# Shaping a minibinder against the ribonuclease P protein component

The binder covered a surface made of helices, strands and loops on the ribonuclease P protein component from Betaproteobacteria, a protein rich in lysine and arginine. The 88-residue binder faced it with helix 3, helix 4 and the loop between them. Nothing was measured at the bench: every structure and effect here came from a prediction.

Target sequence: MPKSHRLRKANEFSSVIQFKCSASSEFLQIFAKPNNLAHSRLGLIVASKIEQLAAKRNRVKRLLRELFREQQRDLAGLDMVVRLRRPVIRDDSSRMIDEARALMLQLQRCCG

Starting binder: MKKKLDFDFSKFSKVTTEEDLKALAKEAKKAMKEFVKQHPNPEAKEIYENTLDFFNDLPDLDADGENSLELGIAILRAFVIFFEEAIQ

Modelled complex:
């Protein structure tokens, strides 16, 4: 995922959160805000309290970045912040991704 | 009667350490908790629960993000602002 497609600065994250367009599931909360770009941008929040092992946090981030890359065309014009709410054991990974896909579609309709 | 959160926004400029951020987050959570106990509001309660969940510890953030203190301050401010808007 290119660096231009990532939210990096604290004010970018807070700006998306303050837009008040969000949806939640068992594993995830996603915030969205329209941008004026031809592409979407992604910020990830995976707190160490939620996933204590760095390798597990990195796996969750990789899975979400891969999904975001697949959905880039459909998410164009949105900045998104995705926050993990629950630990993801290996058996839950596909369910987490299904939730992310559904939430992204919901927010595309809300914000897009 | 006018509703408002009992929280001092000027304290954000005084946060210089992770311990300062933890203390301010605890103050914000306490103020939100007391408000929703006295004035039921489902949106405000959801924001309080997210704030509680998020700021129990400092988050381990995306590797591309800025230092976690600045991001934690920005996110806490966002939740407090969001709460203030929800209770209007």
């Amino acid at each position: 995922m290119p660096k231009s497609h990532r939210l990096r600065k604290a004010n970018e994250f807070s700006s998306v959160i303050q837009f008040k367009c969000s949806a939640s599931s068992e594993f995830l909360q996603i915030f969205a805000k329209p941008n004026n770009l031809a592409h979407s941008r992604l910020g990830l929040i995976v707190a160490s309290k939620i996933e204590q092992l760095a390798a597990k946090r990195n796996r969750v981030k990789r899975l979400l970045r891969e999904l975001f890359r697949e959905q880039q065309r459909d998410l164009a014009g949105l900045d998104m912040v995705v926050r993990l709410r629950r630990p993801v054991i290996r058996d839950d990974s596909s369910r987490m991704i299904d939730e992310a896909r559904a939430l992204m579609l919901q927010l595309q309709r809300c914000c897009g | 009667m006018k509703k408002k959160l009992d929280f001092d926004f000027s304290k954000f400029s005084k946060v210089t350490t992770e311990e300062d951020l933890k203390a301010l987050a605890k103050e914000a959570k306490k103020a939100m908790k007391e408000f929703v106990k006295q004035h039921p509001n489902p949106e405000a309660k959801e924001i309080y629960e997210n704030t509680l969940d998020f700021f129990n510890d400092l988050p381990d953030l995306d590797a591309d993000g800025e230092n976690s203190l600045e991001l934690g301050i920005a996110i806490l401010r966002a939740f407090v602002i969001f709460f203030e808007e929800a209770i209007q």

Each candidate was built on the current lead, initially the starting binder, and compared with it. Substitutions always refer to the binder, and were carried forward only when a candidate became the lead.

## The two interface helices

E43D in helix 3 with I75Y in helix 4 was predicted to compromise affinity. Binder E43 had only grazed target K20, while I75 had rested against target I17. The candidate had no reliable pose, so crowding by the larger tyrosine was only a possible explanation.

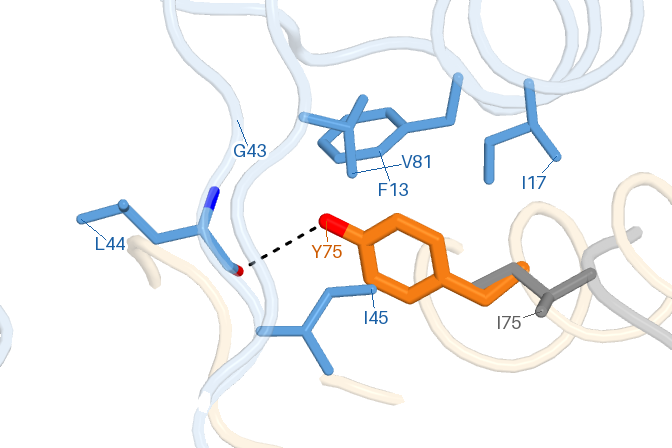
I75Y near target F13, I17 and I45, with the old side chain gray, the new one orange and target residues blue. Dashes in these pictures mark polar contacts in a single prediction; some don't hold up in repeat predictions, and the text doesn't count them.

The modeled complex suggested that L58F in helix 3 with A74G in helix 4 left binding about the same. Neither side chain at binder position 58 held a steady target contact. Glycine nearly gave up the alanine's packing on target A10, and binder E66 and I75 also lost contacts, at surprisingly little apparent cost.

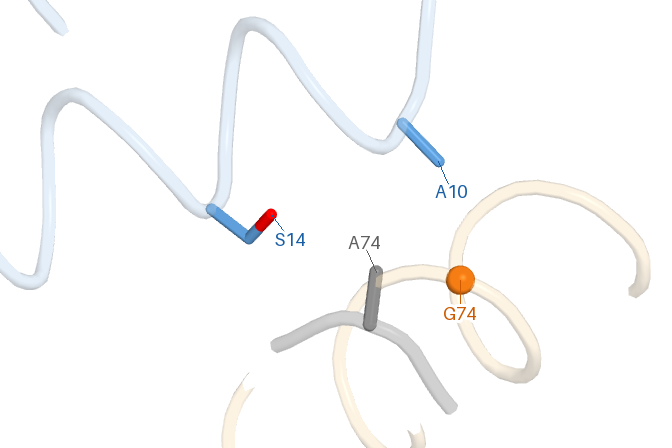
A74G beside target A10 and S14.

N56D in helix 3 with D60T in the loop appeared beneficial to predicted binding. Binder D56 settled against target K49, which asparagine had hardly reached. Where D60 had simply leaned on target S48, T60 hydrogen-bonded with S48 and the K49 backbone. Binder F79 also gained packing on target F31. Better charge matching and new hydrogen bonds may both have helped, and this became the current lead.

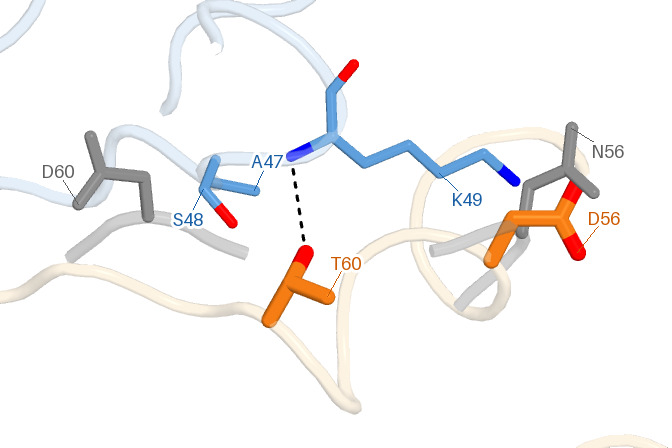
D60T and N56D near target A47, S48 and K49, with the old binder laid onto the new pose.

I75D with I81N, both in helix 4, was predicted to compromise affinity severely. No trustworthy pose emerged. Binder I81 had only brushed target Q18, so the likelier problem was putting a charge where I75 had met the greasy target I17.

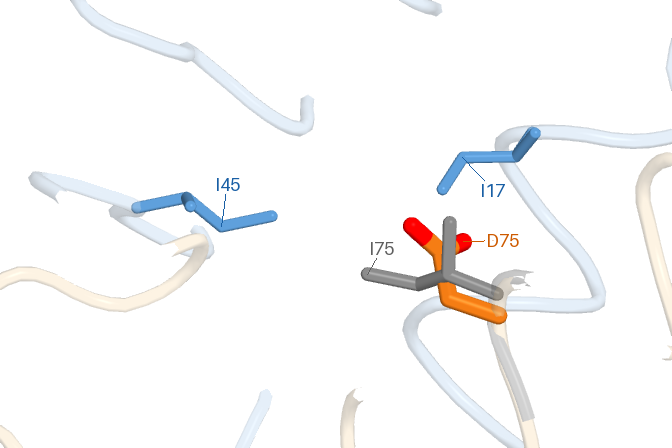
I75D near target I17 and I45, with the variant laid onto the earlier design's pose.

Modeling suggested that E43D, A78N and I81T together loosened binding. Binder D43 formed a salt bridge with target K20. In helix 4, N78 traded the alanine's packing on target Q18 for a hydrogen bond to target S14, and T81 had no steady partner. Packing on target A10 by binder A74 and on target F31 by binder F79 disappeared, perhaps outweighing the polar gains.

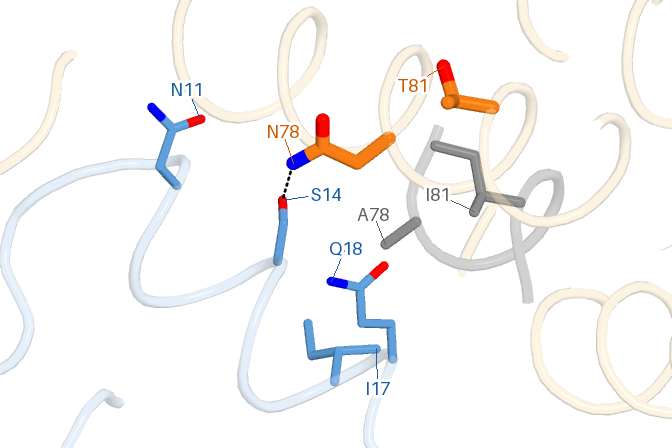
A78N and I81T near target S14, I17 and Q18.

## The acidic residues and the face of helix 4

D62S in the loop with A74P and I81V in helix 4 appeared detrimental to predicted binding. Binder D62 had made salt bridges with target R57 and K61 and a backbone hydrogen bond with target V46, whereas serine only skimmed them. P74 still met target A10, and V81 remained marginal. The lost charge was a plausible cause, as was proline straining the helix.

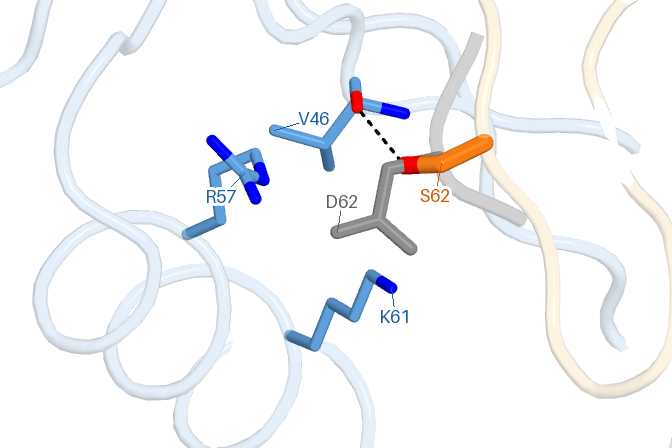
D62S near target V46, R57 and K61.

D57E in helix 3 with I81N was predicted to boost affinity, and became the current lead. Like the aspartate, binder E57 lay against target A47 and I50 and paired with target R83. N81 had no steady contact, and binder D53 lost its salt bridges to target R83 and R85. Glutamate's longer reach may have suited the site, but the contacts did not explain the gain.

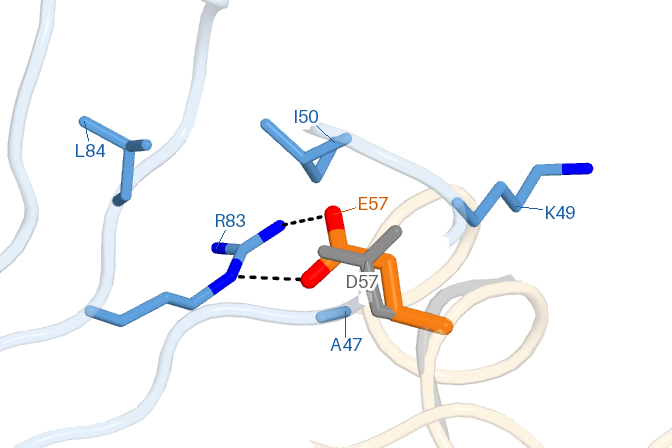
D57E among target A47, I50 and R83.

The model suggested that A74Q with I75W loosened binding greatly. Both substitutions enlarged helix 4 residues that had sat against target A10 and I17, respectively. Too much bulk was a reasonable guess, though there was no dependable pose to check it against.

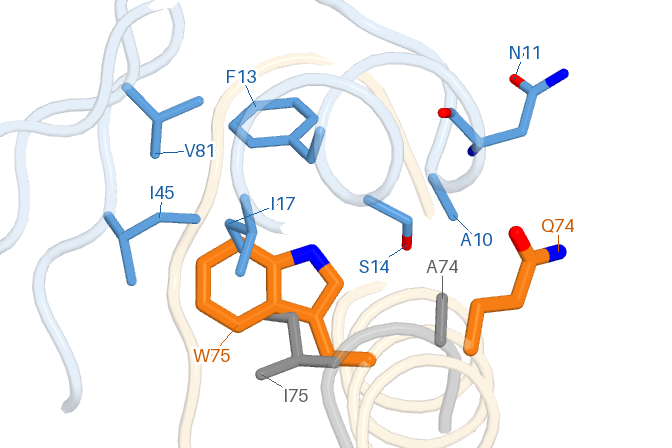
I75W and A74Q near target A10, F13 and I17.

Q38N, G65E and F82A together appeared inconsequential for predicted binding. Binder position 38, in helix 2, stayed without a steady partner. In the loop, E65 added a salt bridge to target R6 and packing on target R8, which glycine had only grazed. A82 kept the phenylalanine's contact with target K20 and added a hydrogen bond through its backbone. These extra contacts brought no net gain.

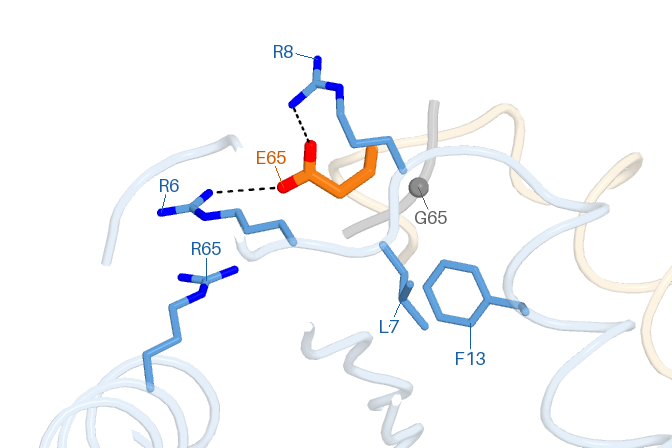
G65E near target R6, R8 and R65.

## The loop and its flanks

L61S with D64S was predicted to compromise affinity heavily. In the current lead, binder L61 lightly touched target I45, V46 and A47, and binder D64 formed salt bridges with target K61 and R65. Serines offered neither the nonpolar bulk nor the charge, which may be why no convincing pose was found.

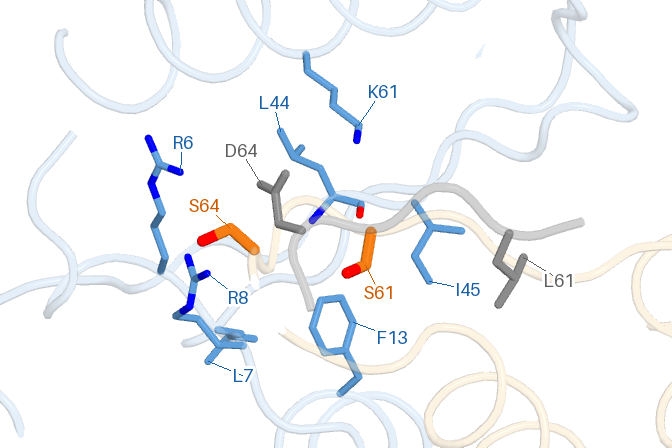
D64S and L61S near target R6, I45 and K61, with the variant laid onto the earlier design's pose.

The modeled complex suggested that D56L, E66N and F82Y loosened binding. All three kept their target neighbors, K49, R8 and K20 respectively, and N66 added a hydrogen bond to the R8 backbone. However, binder D62 lost a hydrogen bond to target K61. Removing two acids beside basic residues may have been the main cost.

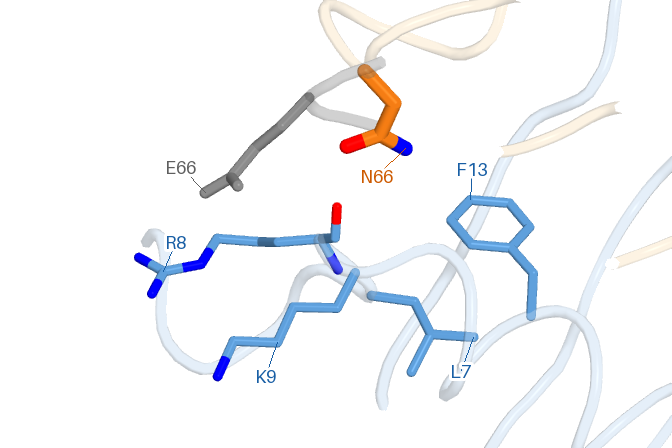
E66N near target R8 and K9.

T60Q with A63M appeared strongly detrimental to predicted binding. Binder Q60 kept the threonine's hydrogen bonds to target S48 and K49, and M63 reached target F13 and I45, where alanine had made only glancing contacts nearby. Binder D62 again lost its hydrogen bond to target K61. Larger side chains might have strained the loop, but the contacts hardly accounted for such a drop.

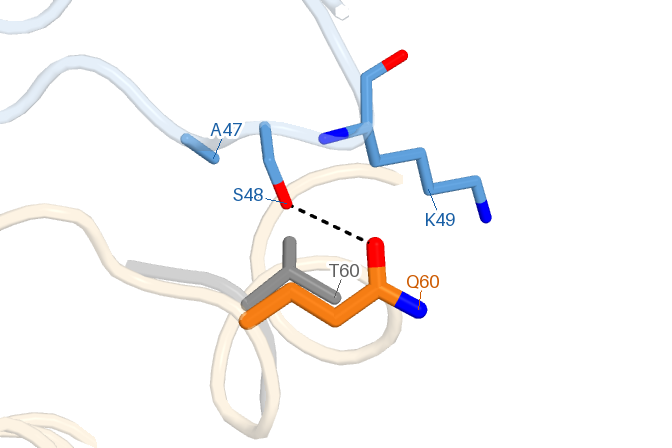
T60Q beside target A47, S48 and K49.

## Helix 3 and the residues around the loop

E57I with E70K was predicted to compromise affinity sharply. Binder I57 preserved packing on target A47 and I50 but lost the salt bridge to target R83. In helix 4, K70 nearly lost the glutamate's contact with target A10. Both changes made the binder more positive, probably a poor match for this basic surface.

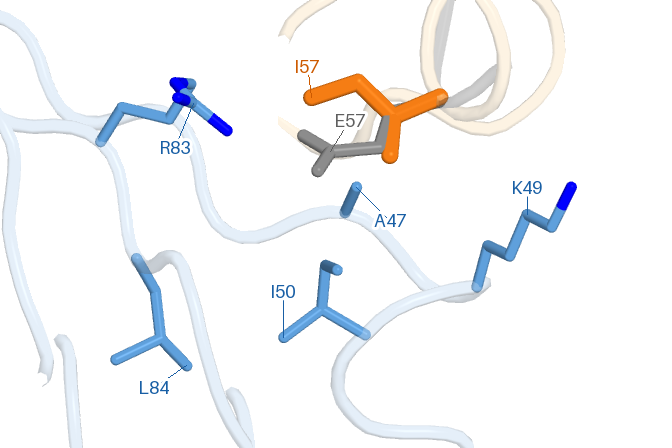
E57I near target A47, I50 and R83.

Modeling suggested that E57R with E70Q loosened binding drastically, leaving no credible pose. Arginine put a positive charge where binder E57 had paired with target R83, and glutamine neutralized the acid beside target A10. Repulsion was plausible, but the two effects could not be separated.

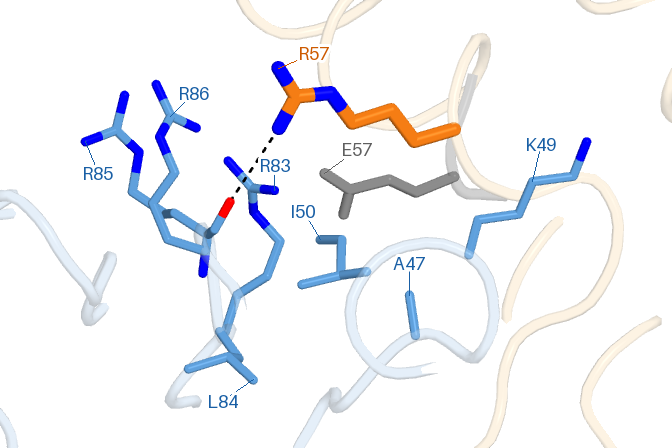
E57R near target I50, R83 and R85.

F54D in helix 3 with E70L appeared highly detrimental to predicted binding, and the pose was uncertain. Binder F54 had lain against target F31 and R83, and aspartate could not replace that aromatic surface. Yet every candidate that removed binder E70 had fared much worse, so its loss was also a suspect.

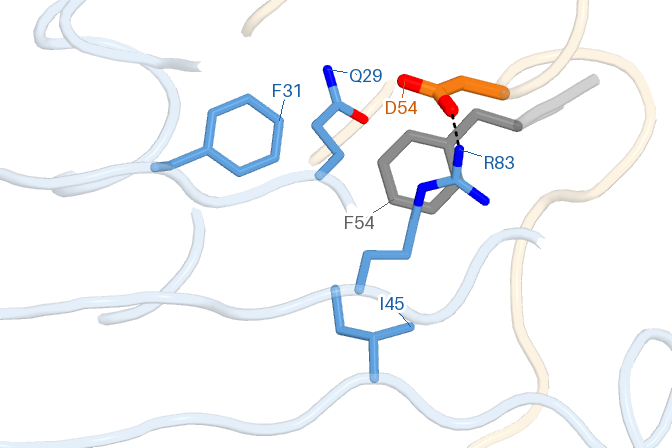
F54D near target F31, I45 and R83.

L61V with D64V was predicted to compromise affinity severely, again without a reliable pose. Valine kept binder position 61 nonpolar beside target I45, though shorter, while position 64 could no longer pair with target K61 and R65. As with the serines, losing leucine's reach, aspartate's charge or both could have been responsible.

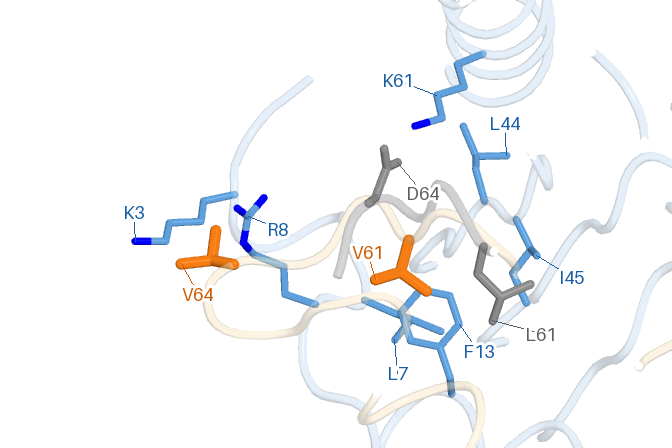
D64V and L61V near target L44, I45 and K61, with the variant laid onto the earlier design's pose.

The model suggested that D53H with D56E, both in helix 3, loosened binding. Binder position 53 still only grazed target R83, and position 56 still rested on target K49. The contacts offered no explanation.

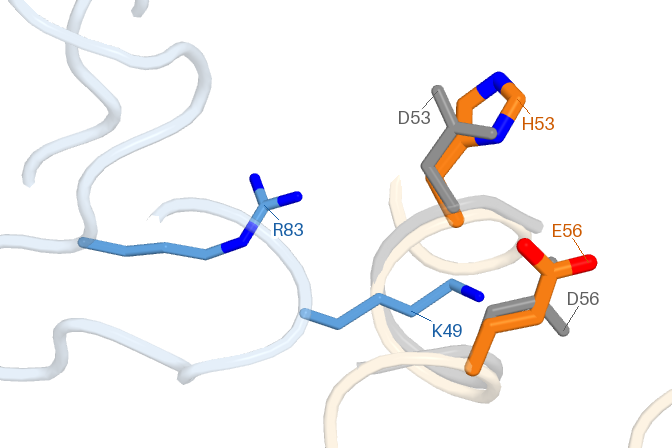
D56E and D53H near target K49 and R83.

D53Y, T60D and L71I together appeared beneficial to predicted binding, making this the current lead. Binder Y53 remained marginal at target R83, and I71 kept the leucine's packing on target A10 and F13. The restored D60 hydrogen-bonded with target S48 but lost the threonine's bond to target K49. Meanwhile, binder L61 gained packing on target I45 and backbone hydrogen bonds with target V46 and A47, although binder D62, D64 and E70 each lost a contact. The loop may have seated better, but no single substitution could be credited.

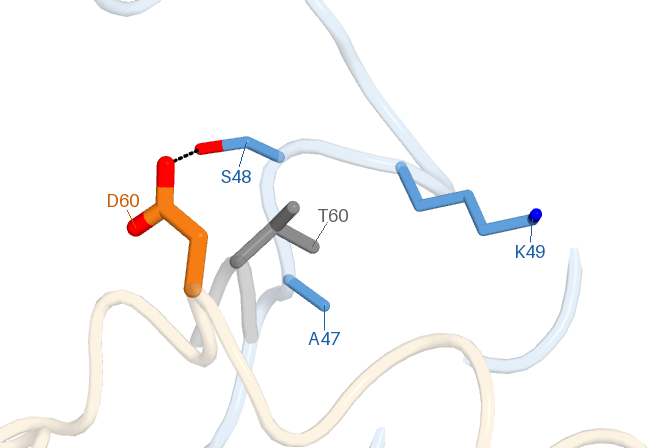
T60D beside target A47, S48 and K49.

## What the target wants from a binder

That last candidate was the best overall, with a confidently modeled interface and far better predicted binding than the start. It carried D53Y, N56D, D57E, L71I and I81N, with position 60 back at aspartate.

Final binder: MKKKLDFDFSKFSKVTTEEDLKALAKEAKKAMKEFVKQHPNPEAKEIYENTLYFFDELPDLDADGENSLEIGIAILRAFVNFFEEAIQ

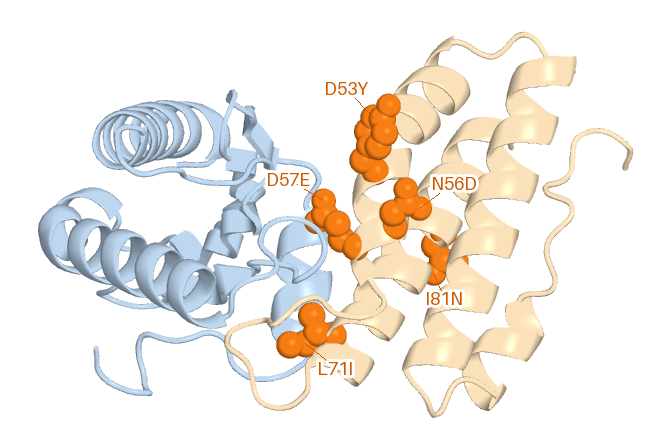
The final complex, with the target pale blue, the binder pale orange and side chains that differ from the start as orange spheres.

The predictions favored acids facing the target's basic residues: binder E57 at target R83, D62 at target R57 and K61, D64 at target R6 and R65, and D56 beside target K49. Binder E66 and E85 added salt bridges to target R8 and K20. The loop also bound through its backbone, with binder D60, L61 and D64 hydrogen-bonding to the target's L44 to S48 stretch. Compact aspartate or threonine suited binder position 60.

They also favored well-fitted nonpolar side chains: binder F54 and F79 on target F31, L61 on target I45, I71 on target A10 and F13, and I75 on target I17, with small residues at binder 74 and 78.

Since substitutions always came in groups, the warnings are inferences. The predictions argued against bulk or charge at binder 75, against replacing F54 or the L61 and D64 pair, and against removing the acids at 57, 62 or 70. Extra contacts alone did not reliably improve predicted binding.